The target is the bacterial ribonuclease VapC.

Target sequence: MAHARLRCSASASRTGQSRANHPRRPRRGPGRVSLYVDSSALLKRYIDEPGSAAAVEWLESDSDLITGRHTLVEVRRNLARLLRAPELARVKRAFGADLGSFGIVELDAATCELAATIAETSRVRSLDALHLGAAHRVGGSAIGFLTFDLLQAQAARALGFSVVGA

Starting binder sequence: QLSRLEQLKLAKKLLEEGKAKGSVVEEDDEVYLLVAWFDDKGNFKGISLNYSKEEFEKFSKEEQEAINELIKLIKEIKKKQ

Modelled complex:
Amino acid sequence: MAHARLRCSASASRTGQSRANHPRRPRRGPGRVSLYVDSSALLKRYIDEPGSAAAVEWLESDSDLITGRHTLVEVRRNLARLLRAPELARVKRAFGADLGSFGIVELDAATCELAATIAETSRVRSLDALHLGAAHRVGGSAIGFLTFDLLQAQAARALGFSVVGA
Amino acid sequence: QLSRLEQLKLAKKLLEEGKAKGSVVEEDDEVYLLVAWFDDKGNFKGISLNYSKEEFEKFSKEEQEAINELIKLIKEIKKKQ
């Protein structure tokens, strides 16, 4: 049965049901961890590049997958830049289906406020700061953070996230 | 490695010296607290804390006091801006 909890499956998922509009705290269960996925890491599932095998392994783990609402925009933009029809259409559909199984953090005023503080005090780009702010909204101390970007990894570690990928 | 209490006290000191930025969001019985700074080597550092009222009551009294002082300071700094 699909339910609002996050999953790492690209097929029918727990989030195919009524998703929590603002999942800030994933359900704690035996052997289950939340994993925040930044946009560049998720892109590696669809575009073969260094780190893709590792990214797919993490995305197919038994973690509850979470990302920010802006991941939709970032991934769609890169797919459109890198692919042509008919491959673009096929991959966009696969991405849309996969994203439907993620927990999504909305970029509301609270998320943006946290991200702004990060942006003022780190060297990451604004969109990267939004990923960190969104991850903080979900779980500030025990959440995993999947990234292959060294600067983003460094910032996430400084905030206490358990970084994987990089 | 600093304890949580030591991190809270460091964050407060850095905010008082104008060397850190902080934000606090209070929503639906939850608190989201963030203090971040560049250290002397240019490395990003910070403390992030996300808790419910129930979780707050489980912190030590020293941590509770440090958190409350930190939140008050963040709000005071924001009022001047």
């Amino acid at each position: 049965m699909a339910h609002a909890r996050l999953r790492c499956s690209a097929s029918a998922s727990r989030t195919g049901q009524s998703r929590a509009n603002h999942p800030r705290r994933p359900r704690r269960g035996p052997g289950r961890v939340s994993l925040y996925v930044d946009s560049s890491a998720l892109l590696k599932r669809y575009i073969d590049e260094p780190g893709s095998a590792a990214a797919v392994e993490w995305l197919e783990s038994d973690s509850d997958l979470i990302t920010g609402r802006h991941t939709l925009v970032e991934v769609r933009r890169n797919l459109a830049r890198l692919l042509r029809a008919p491959e673009l259409a096929r991959v966009k559909r696969a991405f849309g289906a996969d994203l439907g199984s993620f927990g999504i953090v909305e970029l509301d005023a609270a998320t943006c406020e946290l991200a702004a503080t990060i942006a003022e005090t780190s060297r990451v780009r604004s969109l990267d700061a939004l990923h960190l702010g969104a991850a903080h909204r979900v779980g500030g101390s025990a959440i995993g953070f999947l990234t292959f970007d060294l600067l983003q990894a460094q910032a996430a570690r400084a905030l206490g996230f358990s970084v994987v990928g990089a | 490695q600093l304890s949580r209490l030591e991190q809270l006290k460091l964050a407060k000191k850095l905010l008082e010296e104008g060397k850190a930025k902080g934000s606090v969001v209070e929503e639906d019985d939850e608190v989201y607290l963030l203090v971040a700074w560049f250290d002397d080597k240019g490395n990003f550092k910070g403390i992030s804390l996300n808790y419910s009222k129930e979780e707050f009551e489980k912190f030590s009294k020293e941590e509770q006091e440090a958190i409350n002082e930190l939140i008050k300071l963040i709000k005071e700094i924001k009022k001047k801006q």

All structures and outcomes described here are computational predictions, and none has been tested experimentally.

The first variant combines E27M and Y32H, and predicted affinity decreases relative to the starting design. In that design, binder Glu27 on strand 1 forms a salt bridge with target Arg137, although it also lies near the like charge of Asp108. Binder Tyr32 on strand 2 packs against target Leu114 and Arg137. Methionine removes the charge and histidine offers a smaller ring, so both may weaken the hold on Arg137, but the variant cannot be placed reliably enough to tell. The starting design remains the incumbent.

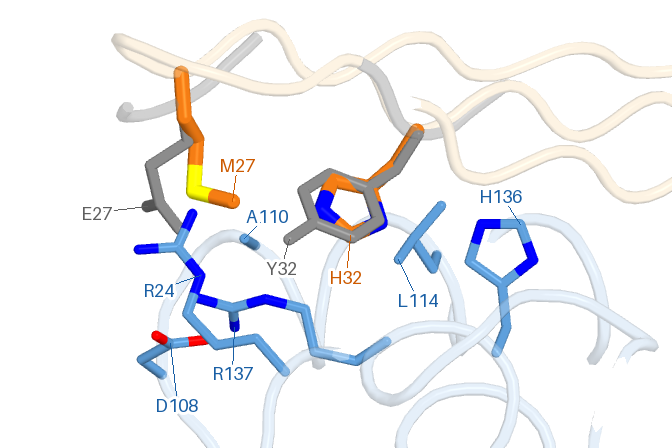
E27M and Y32H near target Asp108, Leu114 and Arg137, with old side chains in gray, new ones in orange and target residues in blue. Dashes in these pictures mark polar contacts in a single prediction; the text counts only contacts that most of the models share.

With N50E alone, predicted affinity decreases. Binder Asn50, on strand 3, hydrogen bonds to target Arg25 and the backbone of His136, whereas glutamate only rests against Gly139. The longer, charged side chain lacks the amide's hydrogen bond donor, which may explain the lost backbone bond, and it forms no compensating salt bridge with Arg25. Asn50 is kept.

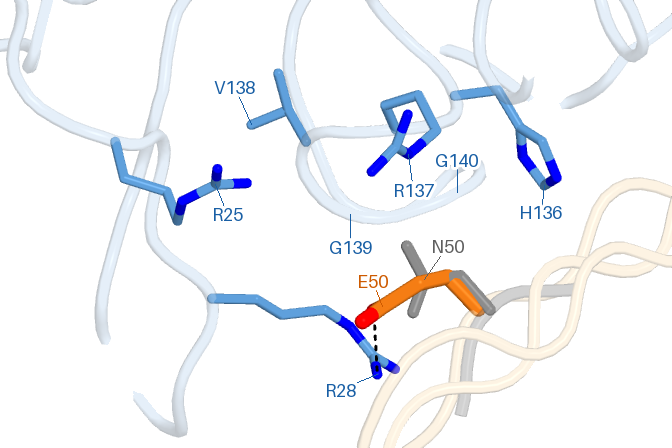
N50E beside target Arg25, His136 and Gly139.

The replacement F38Q produces a large increase in predicted affinity. On binder strand 2, Phe38 lies against target Thr121, Ser122 and Arg123, while Gln38 hydrogen bonds to the backbone of Thr121. This polar loop and helix end probably suit an amide better than an aromatic ring. Elsewhere, binder Ser23 trades packing on target Glu113 for a hydrogen bond, Tyr32 and Phe44 gain packing on target His136 and Ile118, respectively, and Ser48 loses its bond to the target Leu159 backbone. This variant becomes the incumbent.

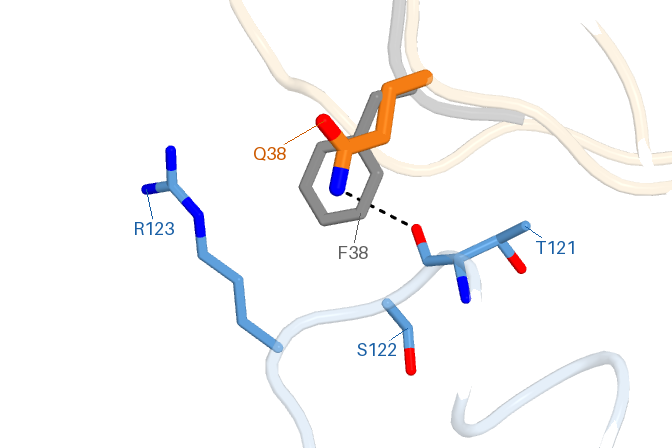
F38Q with target Thr121, Ser122 and Arg123.

Pairing L34T with N50Q decreases predicted affinity sharply. Binder Leu34, on strand 2, covers target Leu114, Thr117 and Ile118; the smaller, polar threonine instead hydrogen bonds to His136. Binder Gln50 keeps the packing on target Gly139 but loses the asparagine's bond to the His136 backbone. The binder shifts, and hydrogen bonds from its Ser23 and Leu49 disappear. Uncovering the hydrophobic patch is a plausible cost, though the two replacements cannot be separated. Neither is retained.

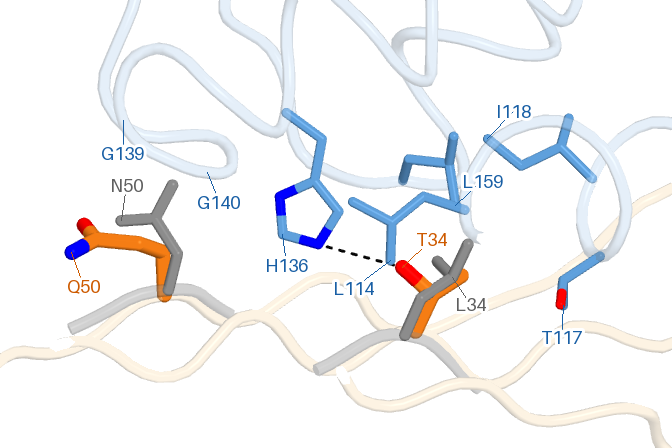
L34T and N50Q among target Leu114, Thr117, Ile118, His136 and Gly139.

For G46K, predicted affinity also decreases by a large margin. Binder Gly46, on strand 3, only grazes target Ala158 and Leu159. Lys46 packs against target Leu114 and His136 and hydrogen bonds to the latter, but does so in a different binding orientation. A long, charged side chain apparently cannot be accommodated in the original arrangement, and the incumbent stands.

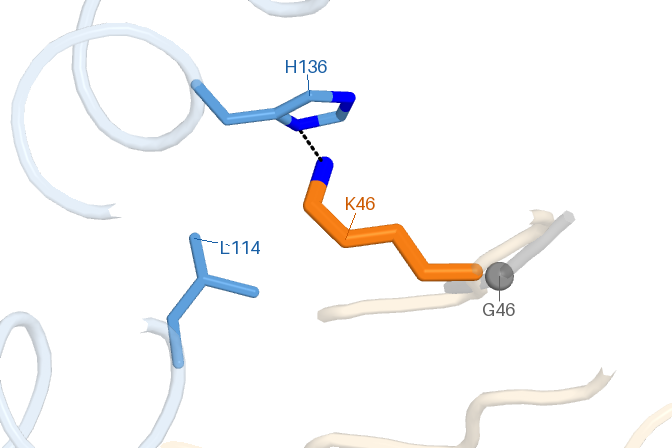
G46K with target Leu114 and His136, the old binder superimposed on the new pose.

Predicted affinity increases when A36G and S52N are introduced together. Binder Ala36, on strand 2, packs against target Thr121, while glycine makes only marginal contact with Thr117 and Thr121. In a binder loop, Ser52 brushes target Arg25 and Asn52 has no persistent partner. Binder Leu34 exchanges packing on target Leu114 for Leu159, and Ser48 regains its bond to the Leu159 backbone while losing one to His136; binder Phe44 leaves target Ile118. Removing a methyl group may let the sheet settle differently, but the direct contacts do not explain the gain. Both replacements are carried forward.

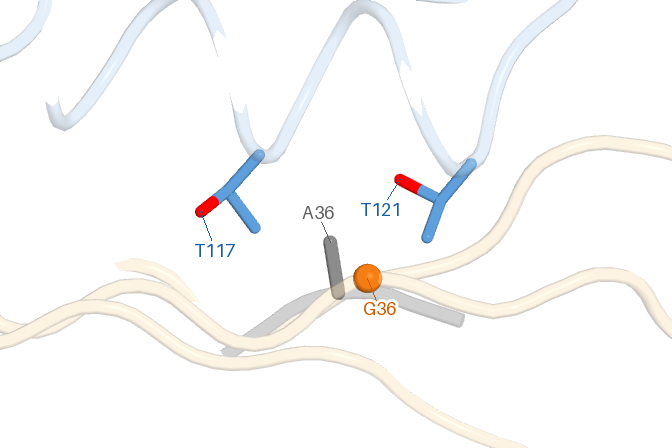
A36G opposite target Thr117 and Thr121.

The combination of Q38P and S48E gives a large decrease in predicted affinity. Proline cannot reproduce the bond from binder Gln38 to the target Thr121 backbone, and it may distort strand 2. On strand 3, Glu48 still packs against target His136 and Leu159, but hydrogen bonds to His136 in place of the Leu159 backbone. The binder moves, and a new bond from its Asn43 to target Arg123 evidently does not offset the losses. Both edits are discarded.

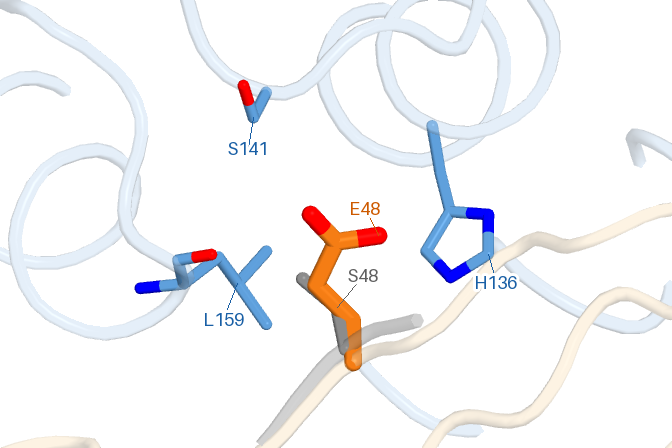
S48E with target His136, Ser141 and Leu159.

With L34K and F44H, predicted affinity decreases steeply. In the incumbent, binder Leu34 packs against target Thr117, Ile118, His136 and Leu159, and binder Phe44, on strand 3, sits among target Thr121, Ser122, Ala155, Ala158 and Leu159. No dependable binding geometry emerges for the variant. Placing a charge and a polar ring on these largely nonpolar surfaces is probably unfavorable, although the share of each is unknown. The incumbent is unchanged.

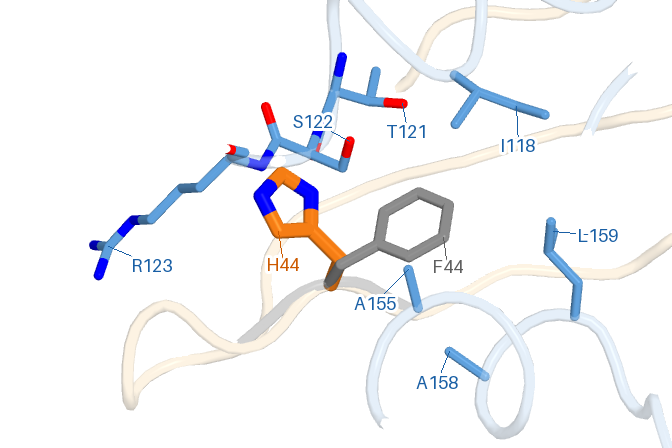
F44H near target Thr121, Ala155, Ala158 and Leu159, the variant superimposed on the earlier design's pose.

A variant carrying F44R and K78R shows a large decrease in predicted affinity. Binder Arg44 retains much of the phenylalanine's packing, though not with target Ala155, and adds a hydrogen bond to Thr121 and a backbone bond to Gln154. On binder helix 3, Arg78 preserves the salt bridge that lysine makes with target Glu113. The binder shifts, gaining some contacts but losing the backbone bond between its Leu33 and target His136 and the bond between its Ser23 and target Glu113. The charge at position 44 is the likelier cause, but it is not tested alone. Neither replacement is adopted.

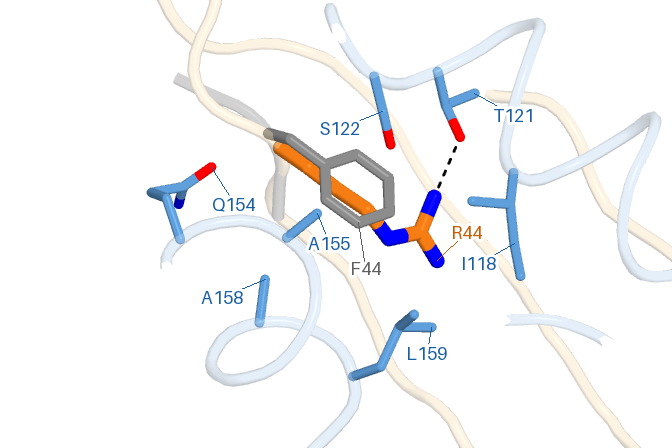
F44R among target Thr121, Ser122, Gln154, Ala158 and Leu159.

When Y32E accompanies G36Q, predicted affinity decreases markedly. Binder Tyr32 had packed against target Leu114 and Arg137, and Gly36 had lain just at the edge of contact with target Thr117 and Thr121. Glutamate could in principle pair with Arg137, but it removes the ring that covers Leu114, while glutamine adds bulk where space may be limited. These explanations are tentative because the variant's position on the target is uncertain. Tyr32 and Gly36 stay.

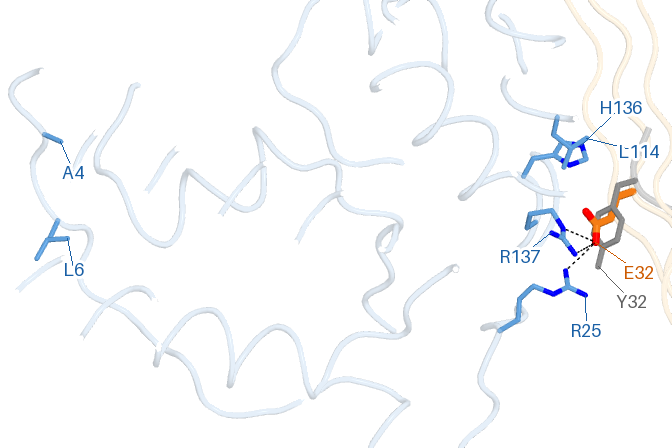
Y32E near target Leu114, His136 and Arg137.

The single replacement F44N causes a large decrease in predicted affinity. Binder Asn44 gives up the ring's packing on target Thr121, Ala155, Ala158 and Leu159. It instead lies against Ser122 and Gln154 and hydrogen bonds to Gln154 and the Arg123 backbone. Binder Glu27 and Asp28 gain salt bridges to target Arg24, but the bonds from binder Gln38 and Ser23 to target Thr121 and Glu113 are lost. The result suggests that added polar contacts cannot substitute for hydrophobic filling at this site, and Phe44 is retained.

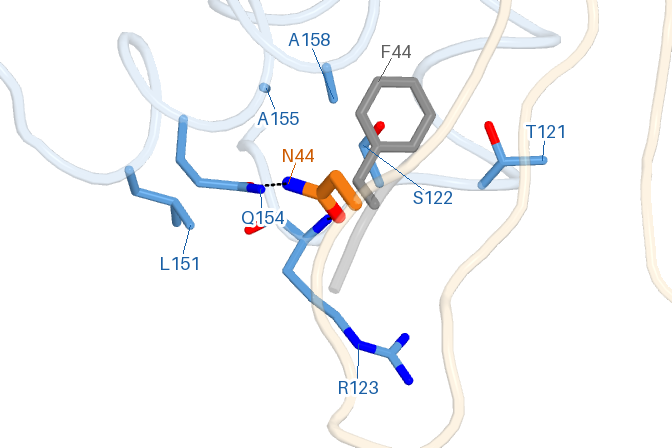
F44N with target Ser122, Arg123, Gln154 and Ala158.

On its own, G36F decreases predicted affinity substantially. Where glycine hardly reaches the target, binder Phe36 packs extensively against target Ile118, Thr121, Ser122, Ala155, Ala158 and Leu159. This is largely the site already occupied by binder Phe44, which loses target Thr121 and picks up Leu151. The binder shifts, and its Gln38 no longer bonds to the target backbone. The two rings appear to compete for one site, and the incumbent keeps Gly36.

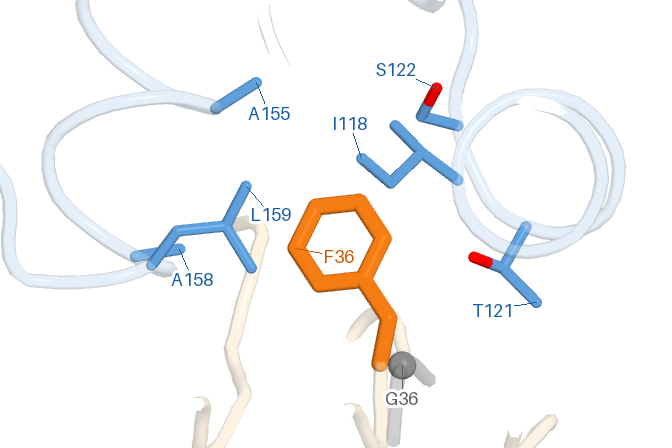
G36F among target Ile118, Thr121, Ala155, Ala158 and Leu159.

Introducing G46L with E55M results in a large decrease in predicted affinity. Binder Glu55, on helix 2, has no stable target contact in the incumbent, whereas Gly46 just reaches target Ala158 and Leu159. The variant has no trustworthy placement. Leucine would match the nonpolar character of those target residues but may be too large, in line with the lysine result; an effect of Met55 cannot be excluded. Both are set aside.

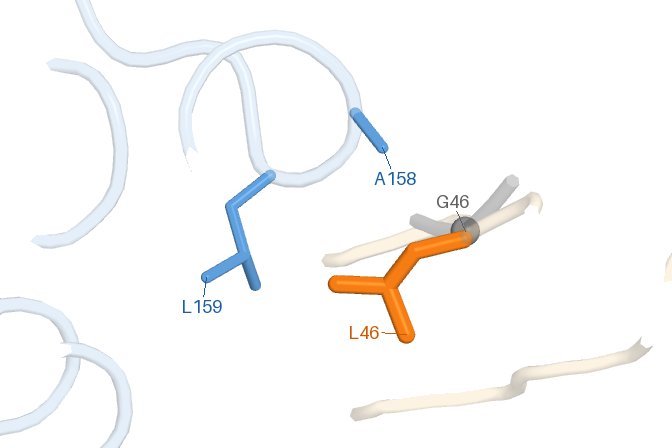
G46L facing target Ala158 and Leu159.

With E30I and G46A, predicted affinity increases. Neither glutamate nor isoleucine at binder position 30, on strand 2, maintains a target contact, and Ala46 touches target Ala158 and Leu159 only lightly, as glycine does. Binder Leu34 moves from target Leu159 back to Leu114, and binder Asn50 gains a hydrogen bond to the target Val138 backbone. Direct contacts do not account for the gain. Both new residues favor strand structure more than those they replace, so a steadier sheet is one possibility. The variant becomes the incumbent.

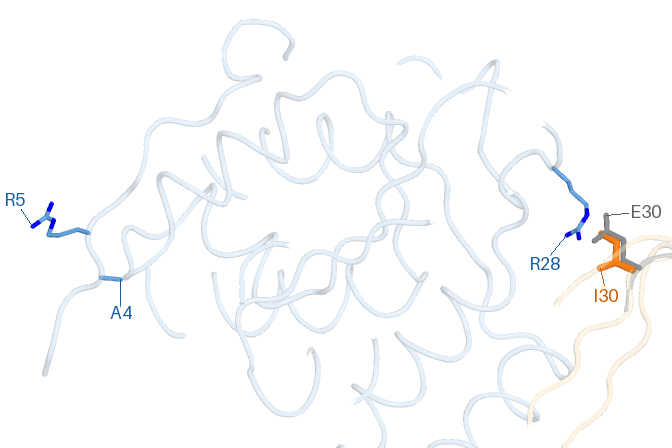
E30I with target Ala4, Arg5 and Arg28.

Under the reversion Q38F, predicted affinity decreases. Binder Phe38 again packs against target Thr121, Ser122 and Arg123, at the expense of the glutamine's hydrogen bond to the Thr121 backbone. The preference for glutamine thus holds in a second sequence background, which supports the value of that bond. Gln38 stays.

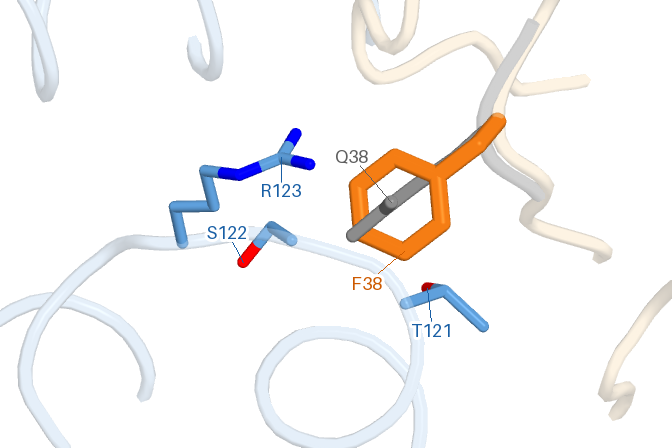
Q38F with target Thr121, Ser122 and Arg123, the old binder superimposed on the new pose.

Combining E27R and N50H decreases predicted affinity. Binder Arg27 reverses the glutamate's electrostatics, forming a salt bridge with target Asp108 while approaching the like charge of Arg137. Binder His50 packs on target Gly139 and bonds to the Gly140 backbone, replacing the asparagine's bonds to the His136 and Val138 backbones. The backbone bond from binder Leu33 to target His136 is also lost. Since the charge reversal trades one attraction and repulsion for another, the disturbed bonding around His136 may matter more, though neither edit is isolated. The incumbent is kept.

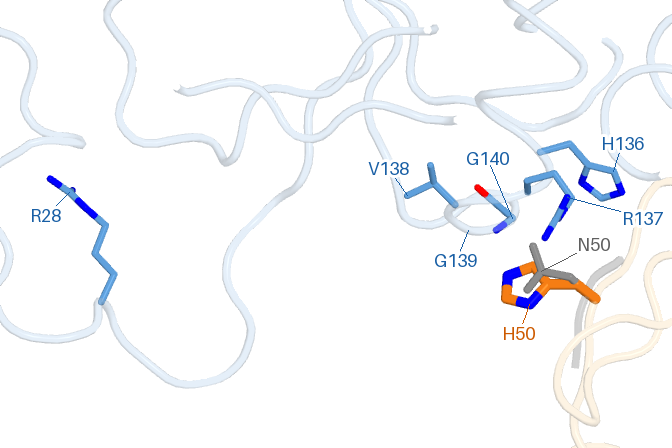
N50H beside target His136, Val138, Gly139 and Gly140.

For Y32E with F44I, the decrease in predicted affinity is large. The variant removes both the binder tyrosine covering target Leu114, His136 and Arg137 and the phenylalanine seated against target Ala155, Ala158 and Leu159, and its binding mode is unresolved. Isoleucine is hydrophobic but may fill the site less well than a flat ring. Because Y32E also occurs in another variant with a large decrease, the loss cannot be assigned to Ile44. Neither edit is carried forward.

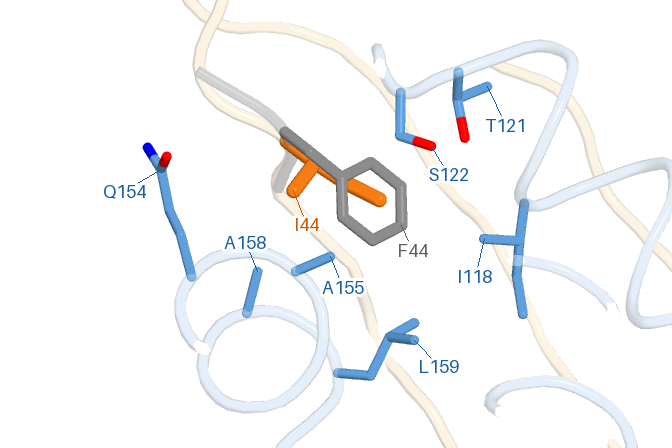
F44I among target Ile118, Thr121, Ala155, Ala158 and Leu159.

The best design overall carries E30I, A36G, F38Q, G46A and S52N. Its interface is modelled with confidence, and its predicted affinity is much higher than that of the starting design.

Final binder sequence: QLSRLEQLKLAKKLLEEGKAKGSVVEEDDIVYLLVGWQDDKGNFKAISLNYNKEEFEKFSKEEQEAINELIKLIKEIKKKQ

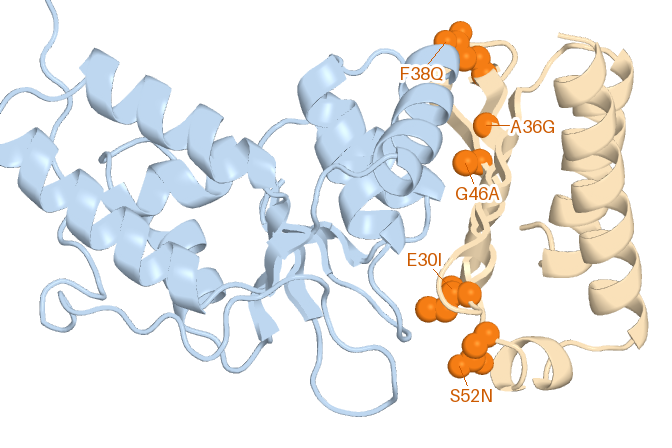
The final complex, with the target in pale blue, the binder in pale orange and side chains that differ from the start as orange spheres.

The predictions favor a binder sheet that lays hydrophobic side chains across the VapC helices. Binder Phe44 fills the site bounded by target Thr121, Ala155, Ala158 and Leu159, while Leu34 covers target Leu114, Thr117 and Ile118. Binder Tyr32 and Val25 extend this cover toward target Arg137 and Ala110. The evidence is clearest for Phe44, since Leu34 and Tyr32 are changed only in pairs and Val25 is untested. Binder positions 36 and 46 do best with small residues, glycine and alanine respectively.

Around this core, the predictions favor hydrogen bonds to the target backbone: from binder Gln38 to Thr121, Asn50 to His136 and Val138, Ser48 to Leu159, and the Leu33 main chain to His136. Binder Ser23 and Lys78 engage target Glu113, and binder Glu27 pairs with target Arg137. The changes to avoid are polar or charged residues in the hydrophobic core, bulk at positions 36 and 46, phenylalanine at 38 and larger side chains at 50. New contacts tend not to raise predicted affinity when they displace the binder or break these backbone bonds.